User: A phenylalanine on a loop marks the site on my target, a nuclear transport factor 2 family protein from Rothia.

The target sequence is: MTPDQKLATRFEELIGYIGENNQHLIIEFLTGDFQLTLPNGAVKTAQEWIDDLDEDLFDLDEATLEDIATTAAEETGSATAQVQLVGTAYEQDVTGPHRFEATFTWTFSDWFIKSLKIIRV

The starting nanobody is: EVQLVESGGGLVQPGRSLTLSCAASGFPGPVEDRGWYRQAPGKQRELVAAIVFRSITYADSVKGRFTISRDNAKNSIYLQMNSLRPEDTALYYCAAVDSGPDDDKEYWGQGTQVTVSS

Folding the sequences together gives this model.
């Protein structure tokens, strides 16, 4: 499996777990300085997002991946995806098409996500 | 100035235990992405154990014998090494990765020697 193929697989897995609100599996992808940027521009740290998932403040019913593109260099990666969401985040209905933009780093032994920006389209 | 300082190395008999410590200073806050590497004479440096946020990884050769842990309040990591073998003899380095917006920065300690011998 090429580094680019592995990066794409990791991103697809993460998107799936996000759609399931599975904080236990999402946590396995995050770096210590990870940041989530929400459609309204708000930024959450890794711990804030995981806590919010546990409290159902970020509460999706479905995330359907429609397109994905990745670029992997030696220690850095970037990814974008078109994702159809169904659900609620922070009391806002986020049902509809979104663009996920992510950066990854190869840290010690695997790809970990440094940033995820979720953009309503 | 950013520093990583290892301690706890030494000479021990096979089958015994040893705890390594690595304190980080000069960072604006806790650094959560940390690891241990080792290098034996004539060999390449190899990853021993790492913590990335909440994920922990071990080299196959140390699984079940070594345990990495992290104390964010002290900005420190530890490596508990049990059932030590002569092949664990190496210079042990701690490492930290501080992810910036553009680039990651890697930091390394000076190393602490572990020697397992009769």
């Amino acid at each position: 499996m090429t580094p680019d193929q592995k990066l794409a697989t990791r991103f697809e897995e993460l998107i799936g777990y996000i759609g399931e609100n599975n904080q236990h599996l999402i946590i396995e992808f995050l770096t210590g300085d990870f940041q989530l940027t929400l459609p309204n521009g708000a930024v959450k740290t890794a711990q804030e997002w995981i806590d919010d998932l546990d409290e159902d403040l970020f509460d999706l019913d479905e995330a359907t991946l429609e397109d994905i593109a990745t670029t992997a260099a030696e220690e850095t990666g970037s990814a974008t995806a078109q994702v159809q969401l169904v659900g609620t985040a922070y009391e806002q209905d986020v049902t509809g098409p979104h663009r996920f933009e992510a950066t990854f780093t190869w840290t010690f032994s695997d790809w970990f996500i440094k940033s995820l920006k979720i953009i309503r389209v | 100035e950013v520093q990583l300082v290892e301690s706890g190395g030494g000479l021990v008999q096979p089958g015994r235990s040893l705890t390594l410590s690595c304190a980080a200073s000069g960072f604006p806050g806790p650094v959560e992405d940390r690891g241990w590497y080792r290098q034996a004479p004539g060999k390449q440096r190899e990853l021993v154990a790492a913590i990335v946020f909440r994920s922990i990884t071990y080299a196959d050769s140390v699984k079940g014998r070594f345990t990495i842990s992290r104390d964010n309040a002290k900005n420190s990591i530890y490596l508990q090494m049990n059932s030590l073998r002569p092949e664990d003899t190496a210079l042990y380095y701690c490492a930290a990765v501080d992810s910036g917006p553009d680039d990651d920065k890697e930091y390394w300690g000076q190393g602490t020697q572990v020697t397992v011998s009769s």

How do they meet?

Model: With each chain numbered sequentially, that residue is the target's Phe108, and binder Tyr37, Leu47, Ala50, Val52 and Val97 gather around it. The binder's CDR2 loop covers the region near target Ile27 and Glu28, while CDR3 reaches target Asp33 and Lys114. All structures and binding effects here are computed rather than measured, so they may be mistaken.

User: With that nanobody as the baseline, what does editing glycine 100 to glutamine do?

Model: The modelled interaction stays about the same. This CDR3 glycine only grazes target Asp33 and Lys114. Glutamine hydrogen bonds to Lys114, but through its backbone, which needs no particular side chain. The edit is not kept.

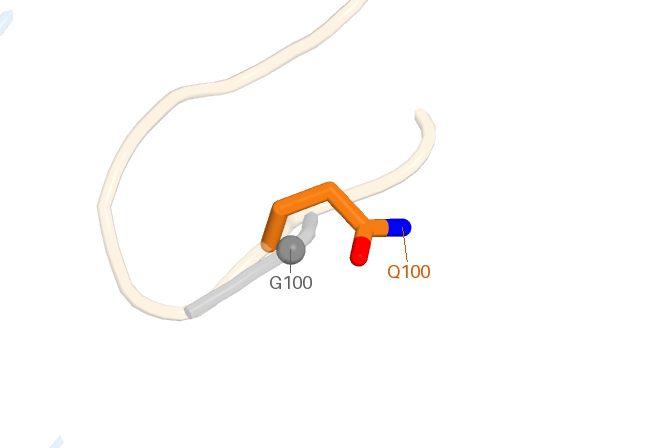
Glycine 100 to glutamine, with old in gray and new in orange; target residues, blue in other close-ups, are too distant to draw. Dashes in these pictures mark polar contacts in a single prediction; a bond that most other predictions lack is treated as absent in the text.

User: And glycine 100 to threonine?

Model: This design also comes out level in the prediction. Threonine makes the same backbone bond to target Lys114, and the baseline keeps glycine.

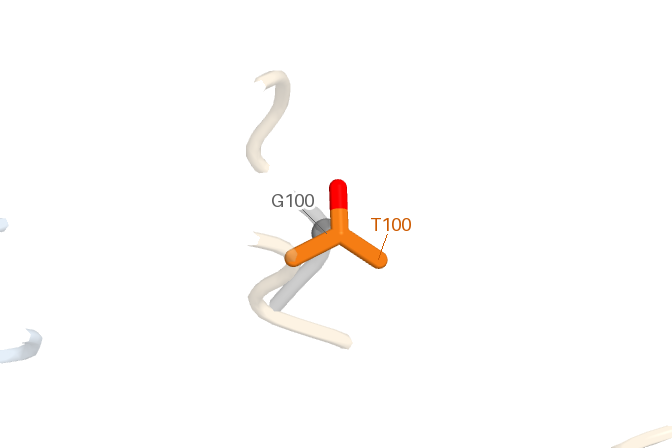
Glycine 100 to threonine, with no target residue near enough to draw.

User: What about the binder's aspartate 33 to tryptophan?

Model: It comes out far behind in the prediction. The CDR1 aspartate rests against target Thr31 and hydrogen bonds to the backbone of Gly32. With tryptophan, the binder cannot be placed reliably, so crowding by the large ring is only a guess. Aspartate stays.

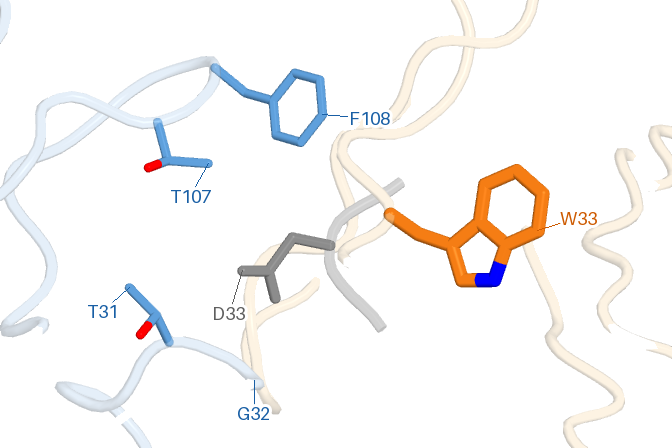
Aspartate 33 to tryptophan, overlaid on the earlier pose beside target Thr31, Gly32, Thr107 and Phe108.

User: How does serine 55 to lysine fare?

Model: The modelled interaction gets much stronger. Serine, in CDR2, hydrogen bonds to the backbone of target Glu28. Lysine instead lies against target Glu28 and Phe112 and forms a salt bridge with the glutamate. Its long carbon chain and positive tip plausibly suit an aromatic ring beside an acid. This design becomes the baseline.

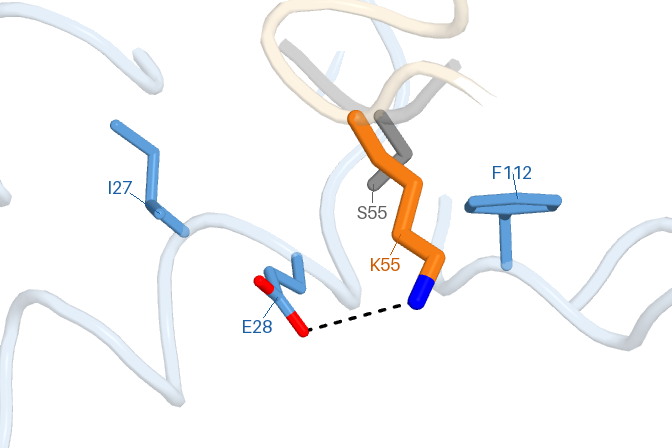
Serine 55 to lysine, with target Ile27, Glu28 and Phe112.

User: What if phenylalanine 53 to histidine comes with lysine 55 to tyrosine?

Model: The pair falls far behind in the prediction and is dropped. In the baseline, binder Phe53 nestles among target Ile27, Leu30, Thr31, Gly32, Ala46 and Gln47, while Lys55 pairs with target Glu28. The variant has no dependable pose. A more polar ring at 53 or the missing charge at 55 could matter, but this design cannot separate them.

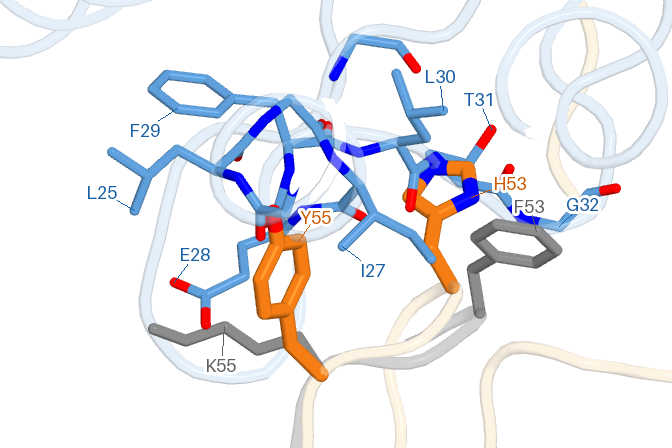
Phenylalanine 53 to histidine and lysine 55 to tyrosine, overlaid on the earlier pose near target Ile27, Glu28 and Leu30.

User: What happens with the binder's aspartate 33 to asparagine?

Model: The modelled interaction gets much weaker. Asparagine touches target Phe108 instead of Thr31 and Gly32, and the binder shifts. Binder Arg54 gains hydrogen bonds to the target backbone, but Leu47 leaves target Phe108, and Phe53 trades target Ile27 and Leu30 for Phe112. The aspartate, which stays, may help hold the whole arrangement in register.

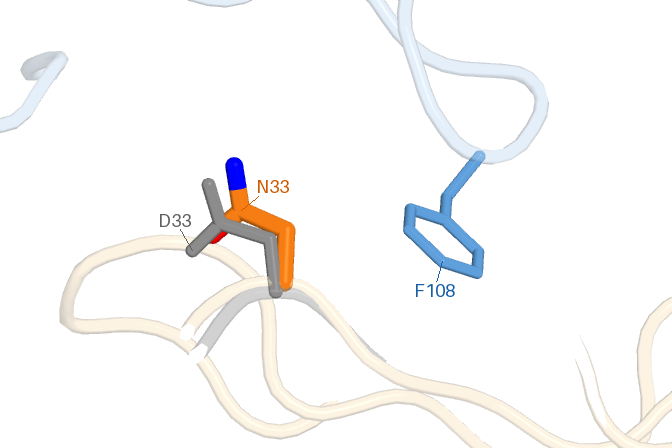
Aspartate 33 to asparagine beside target Phe108, with the old binder overlaid on the new pose.

User: And lysine 55 to valine?

Model: Valine comes out far behind in the prediction. It still touches target Glu28 and Phe112 but cannot form the salt bridge, suggesting that nonpolar contact alone does not replace lysine's charge and reach. Lysine is retained.

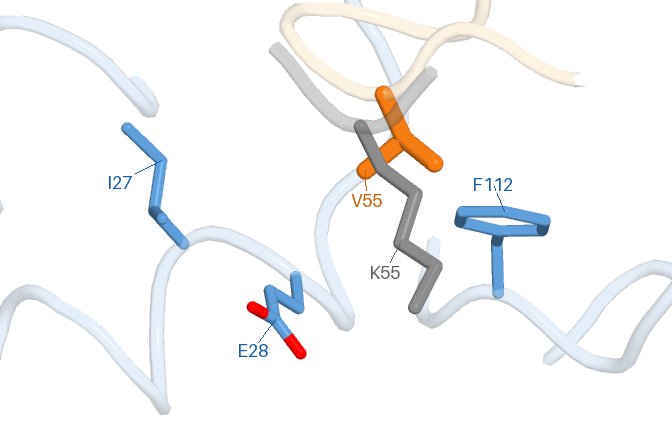
Lysine 55 to valine, with target Ile27, Glu28 and Phe112.

User: What does glutamate 106 to leucine do?

Model: It leaves the modelled interaction essentially unchanged. The CDR3 glutamate sits near the like charge of target Glu75, whereas leucine just brushes target Thr107. Removing that possible repulsion brings no clear benefit, with contacts elsewhere both gained and lost. The baseline stands.

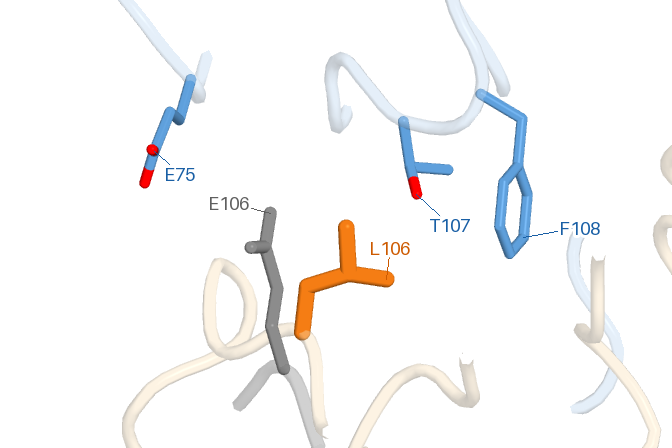
Glutamate 106 to leucine, with target Glu75, Thr107 and Phe108.

User: How about serine 99 to glycine together with glycine 100 to threonine?

Model: This design comes out ahead in the prediction, and both edits carry forward. Serine touches target Lys114 and makes a backbone hydrogen bond to target Asp33, which glycine only skims. Position 100 bonds to target Lys114 through its backbone before and after, and binder Ala95 now meets target Phe108. Threonine alone is neutral on the starting baseline, so the glycine or the combination may let CDR3 settle differently. The local contacts do not explain the gain.

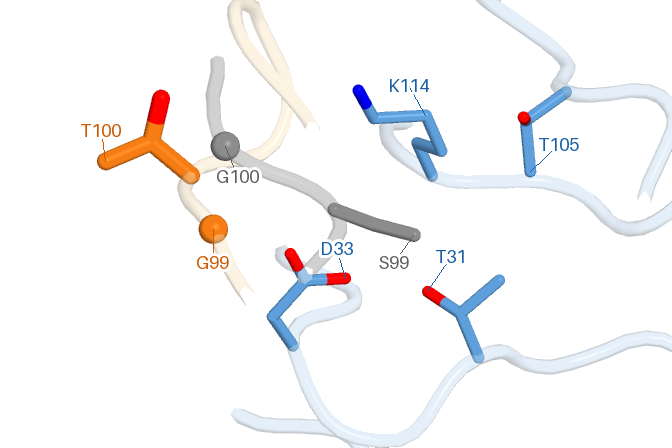
Serine 99 to glycine and glycine 100 to threonine, with target Thr31, Asp33, Thr105 and Lys114.

User: What about proline 101 to leucine?

Model: The prediction puts it about even with the baseline. This CDR3 proline touches target Gln35 and has a backbone bond to Lys114, while leucine holds no lasting contact. Gains elsewhere, including binder Val52 and Val97 against target Thr107, may compensate. Proline stays.

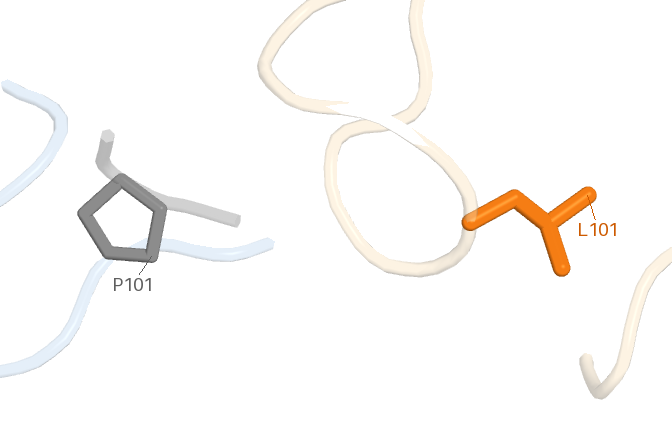
Proline 101 to leucine, with the old binder overlaid on the new pose and no target residue close enough to draw.

User: And arginine 34 to methionine?

Model: The modelled interaction holds steady. Either side chain at this CDR1 position only grazes target Phe108, probably too lightly to matter. The edit is not carried forward.

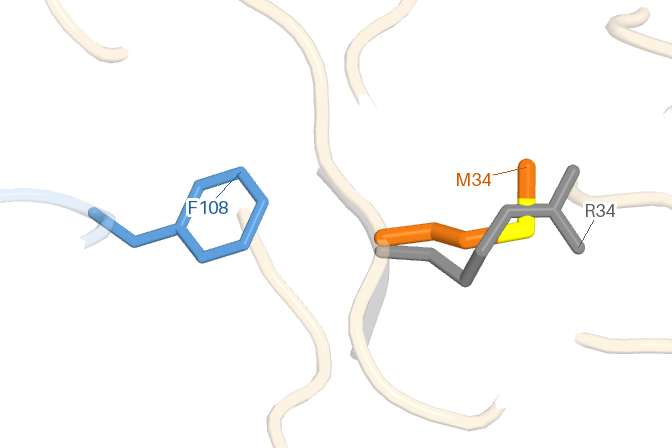
Arginine 34 to methionine, with target Phe108.

User: How does lysine 55 to tryptophan plus aspartate 104 to tyrosine compare?

Model: The modelled interaction gets weaker, so neither is kept. Tryptophan preserves contact with target Glu28 and Phe112 but carries no charge. In CDR3, tyrosine gives up aspartate's salt bridge to target Lys114 and hydrogen bond to Thr105. It instead lies against target Glu75, Thr76 and Thr105 and bonds to the backbone of Trp106. Either edit could be responsible.

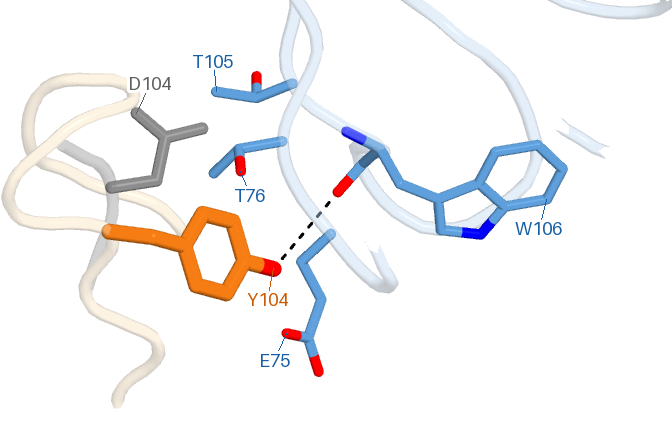
Aspartate 104 to tyrosine near target Glu75, Thr76, Thr105 and Trp106, with the old binder overlaid on the new pose.

User: What does lysine 55 to serine do on this baseline?

Model: It lands far behind in the prediction. Serine bonds to the backbone of target Glu28 but loses lysine's packing against Glu28 and Phe112. Lysine shows no salt bridge in this baseline and sits near the positive target Arg10, so its advantage probably involves reach and general attraction to the glutamate more than one fixed bond. It stays.

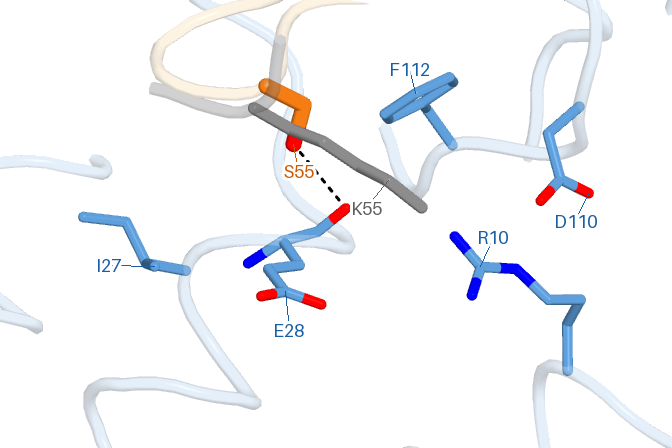
Lysine 55 to serine, with target Arg10, Ile27, Glu28, Asp110 and Phe112.

User: What about valine 97 to tyrosine?

Model: With tyrosine, the modelled interaction gets stronger. The CDR3 valine touches target Phe108, whereas tyrosine lies on the strand residues Thr105 and Thr107. New hydrogen bonds link binder Tyr37 to the backbone of target Phe108, binder Thr100 to target Asp33, and binder Glu106 to target Thr107, although binder Asp104 loses some contact. The broad ring may suit the strand's surface. This becomes the baseline.

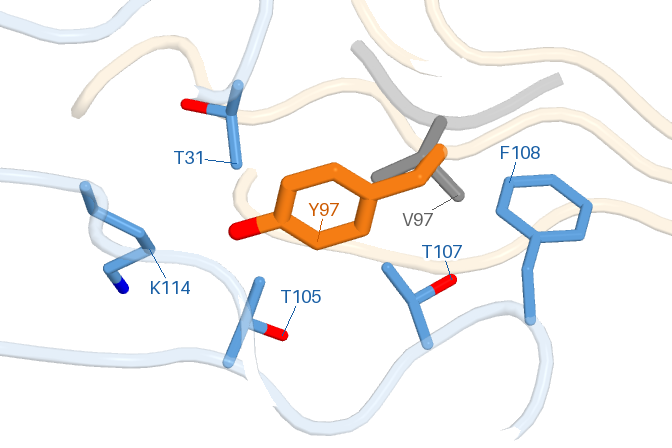
Valine 97 to tyrosine, with target Thr105, Thr107 and Phe108.

User: And phenylalanine 53 to methionine?

Model: The modelled interaction becomes much weaker. Methionine still reaches target Ile27, Gly32, Ala46 and Gln47 but misses Leu30. A flexible chain probably fills this largely nonpolar patch less well than a flat ring. Phenylalanine remains.

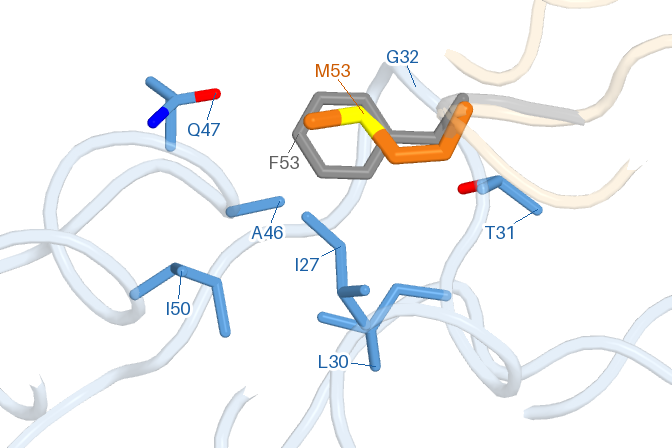
Phenylalanine 53 to methionine, with target Ile27, Leu30, Gly32, Ala46 and Gln47.

User: How does tyrosine 97 to methionine fare?

Model: It comes out behind in the prediction. Methionine touches target Thr107 and Phe108 but not Thr105, and the hydrogen bonds from binder Thr100 to target Asp33 and binder Glu106 to target Thr107 disappear. Like valine, it seems to cover the strand less well than tyrosine, which is kept.

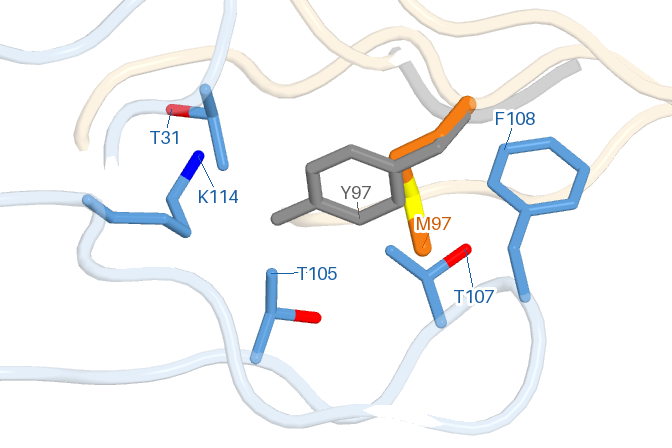
Tyrosine 97 to methionine, with target Thr105, Thr107 and Phe108.

User: Which design ranks highest overall?

Model: The one carrying serine 55 to lysine, valine 97 to tyrosine, serine 99 to glycine and glycine 100 to threonine. It comes out far ahead of the start in the prediction, with a confidently modelled interface.

Its sequence is: EVQLVESGGGLVQPGRSLTLSCAASGFPGPVEDRGWYRQAPGKQRELVAAIVFRKITYADSVKGRFTISRDNAKNSIYLQMNSLRPEDTALYYCAAYDGTPDDDKEYWGQGTQVTVSS

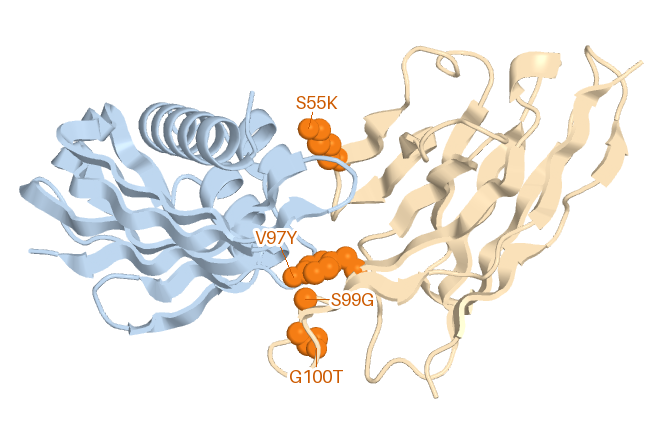
The whole final complex, with the target pale blue, the binder pale orange and side chains that differ from the start as orange spheres.

User: So what does this target want from a binder?

Model: The predictions favor a nonpolar cradle for target Phe108, supplied here by binder Tyr37, Leu47, Ala50, Val52 and Ala95, though no edit tests those directly. In CDR2, they favor phenylalanine at 53 against target Ile27 and Leu30, and a long, positive lysine at 55 across target Glu28 and Phe112. In CDR1, they prefer aspartate at 33, bonded to the backbone of target Gly32. In CDR3, they favor tyrosine at 97 over target Thr105 and Thr107, along with Gly99 and Thr100 as a pair. Binder Asp104 pairs with target Lys114, although its own contribution is not isolated.

The single edits at binder positions 34, 100, 101 and 106 make little predicted difference. The predictions argue against tryptophan or asparagine at 33, methionine at 53, short uncharged side chains at 55, and valine or methionine in place of the ring at 97.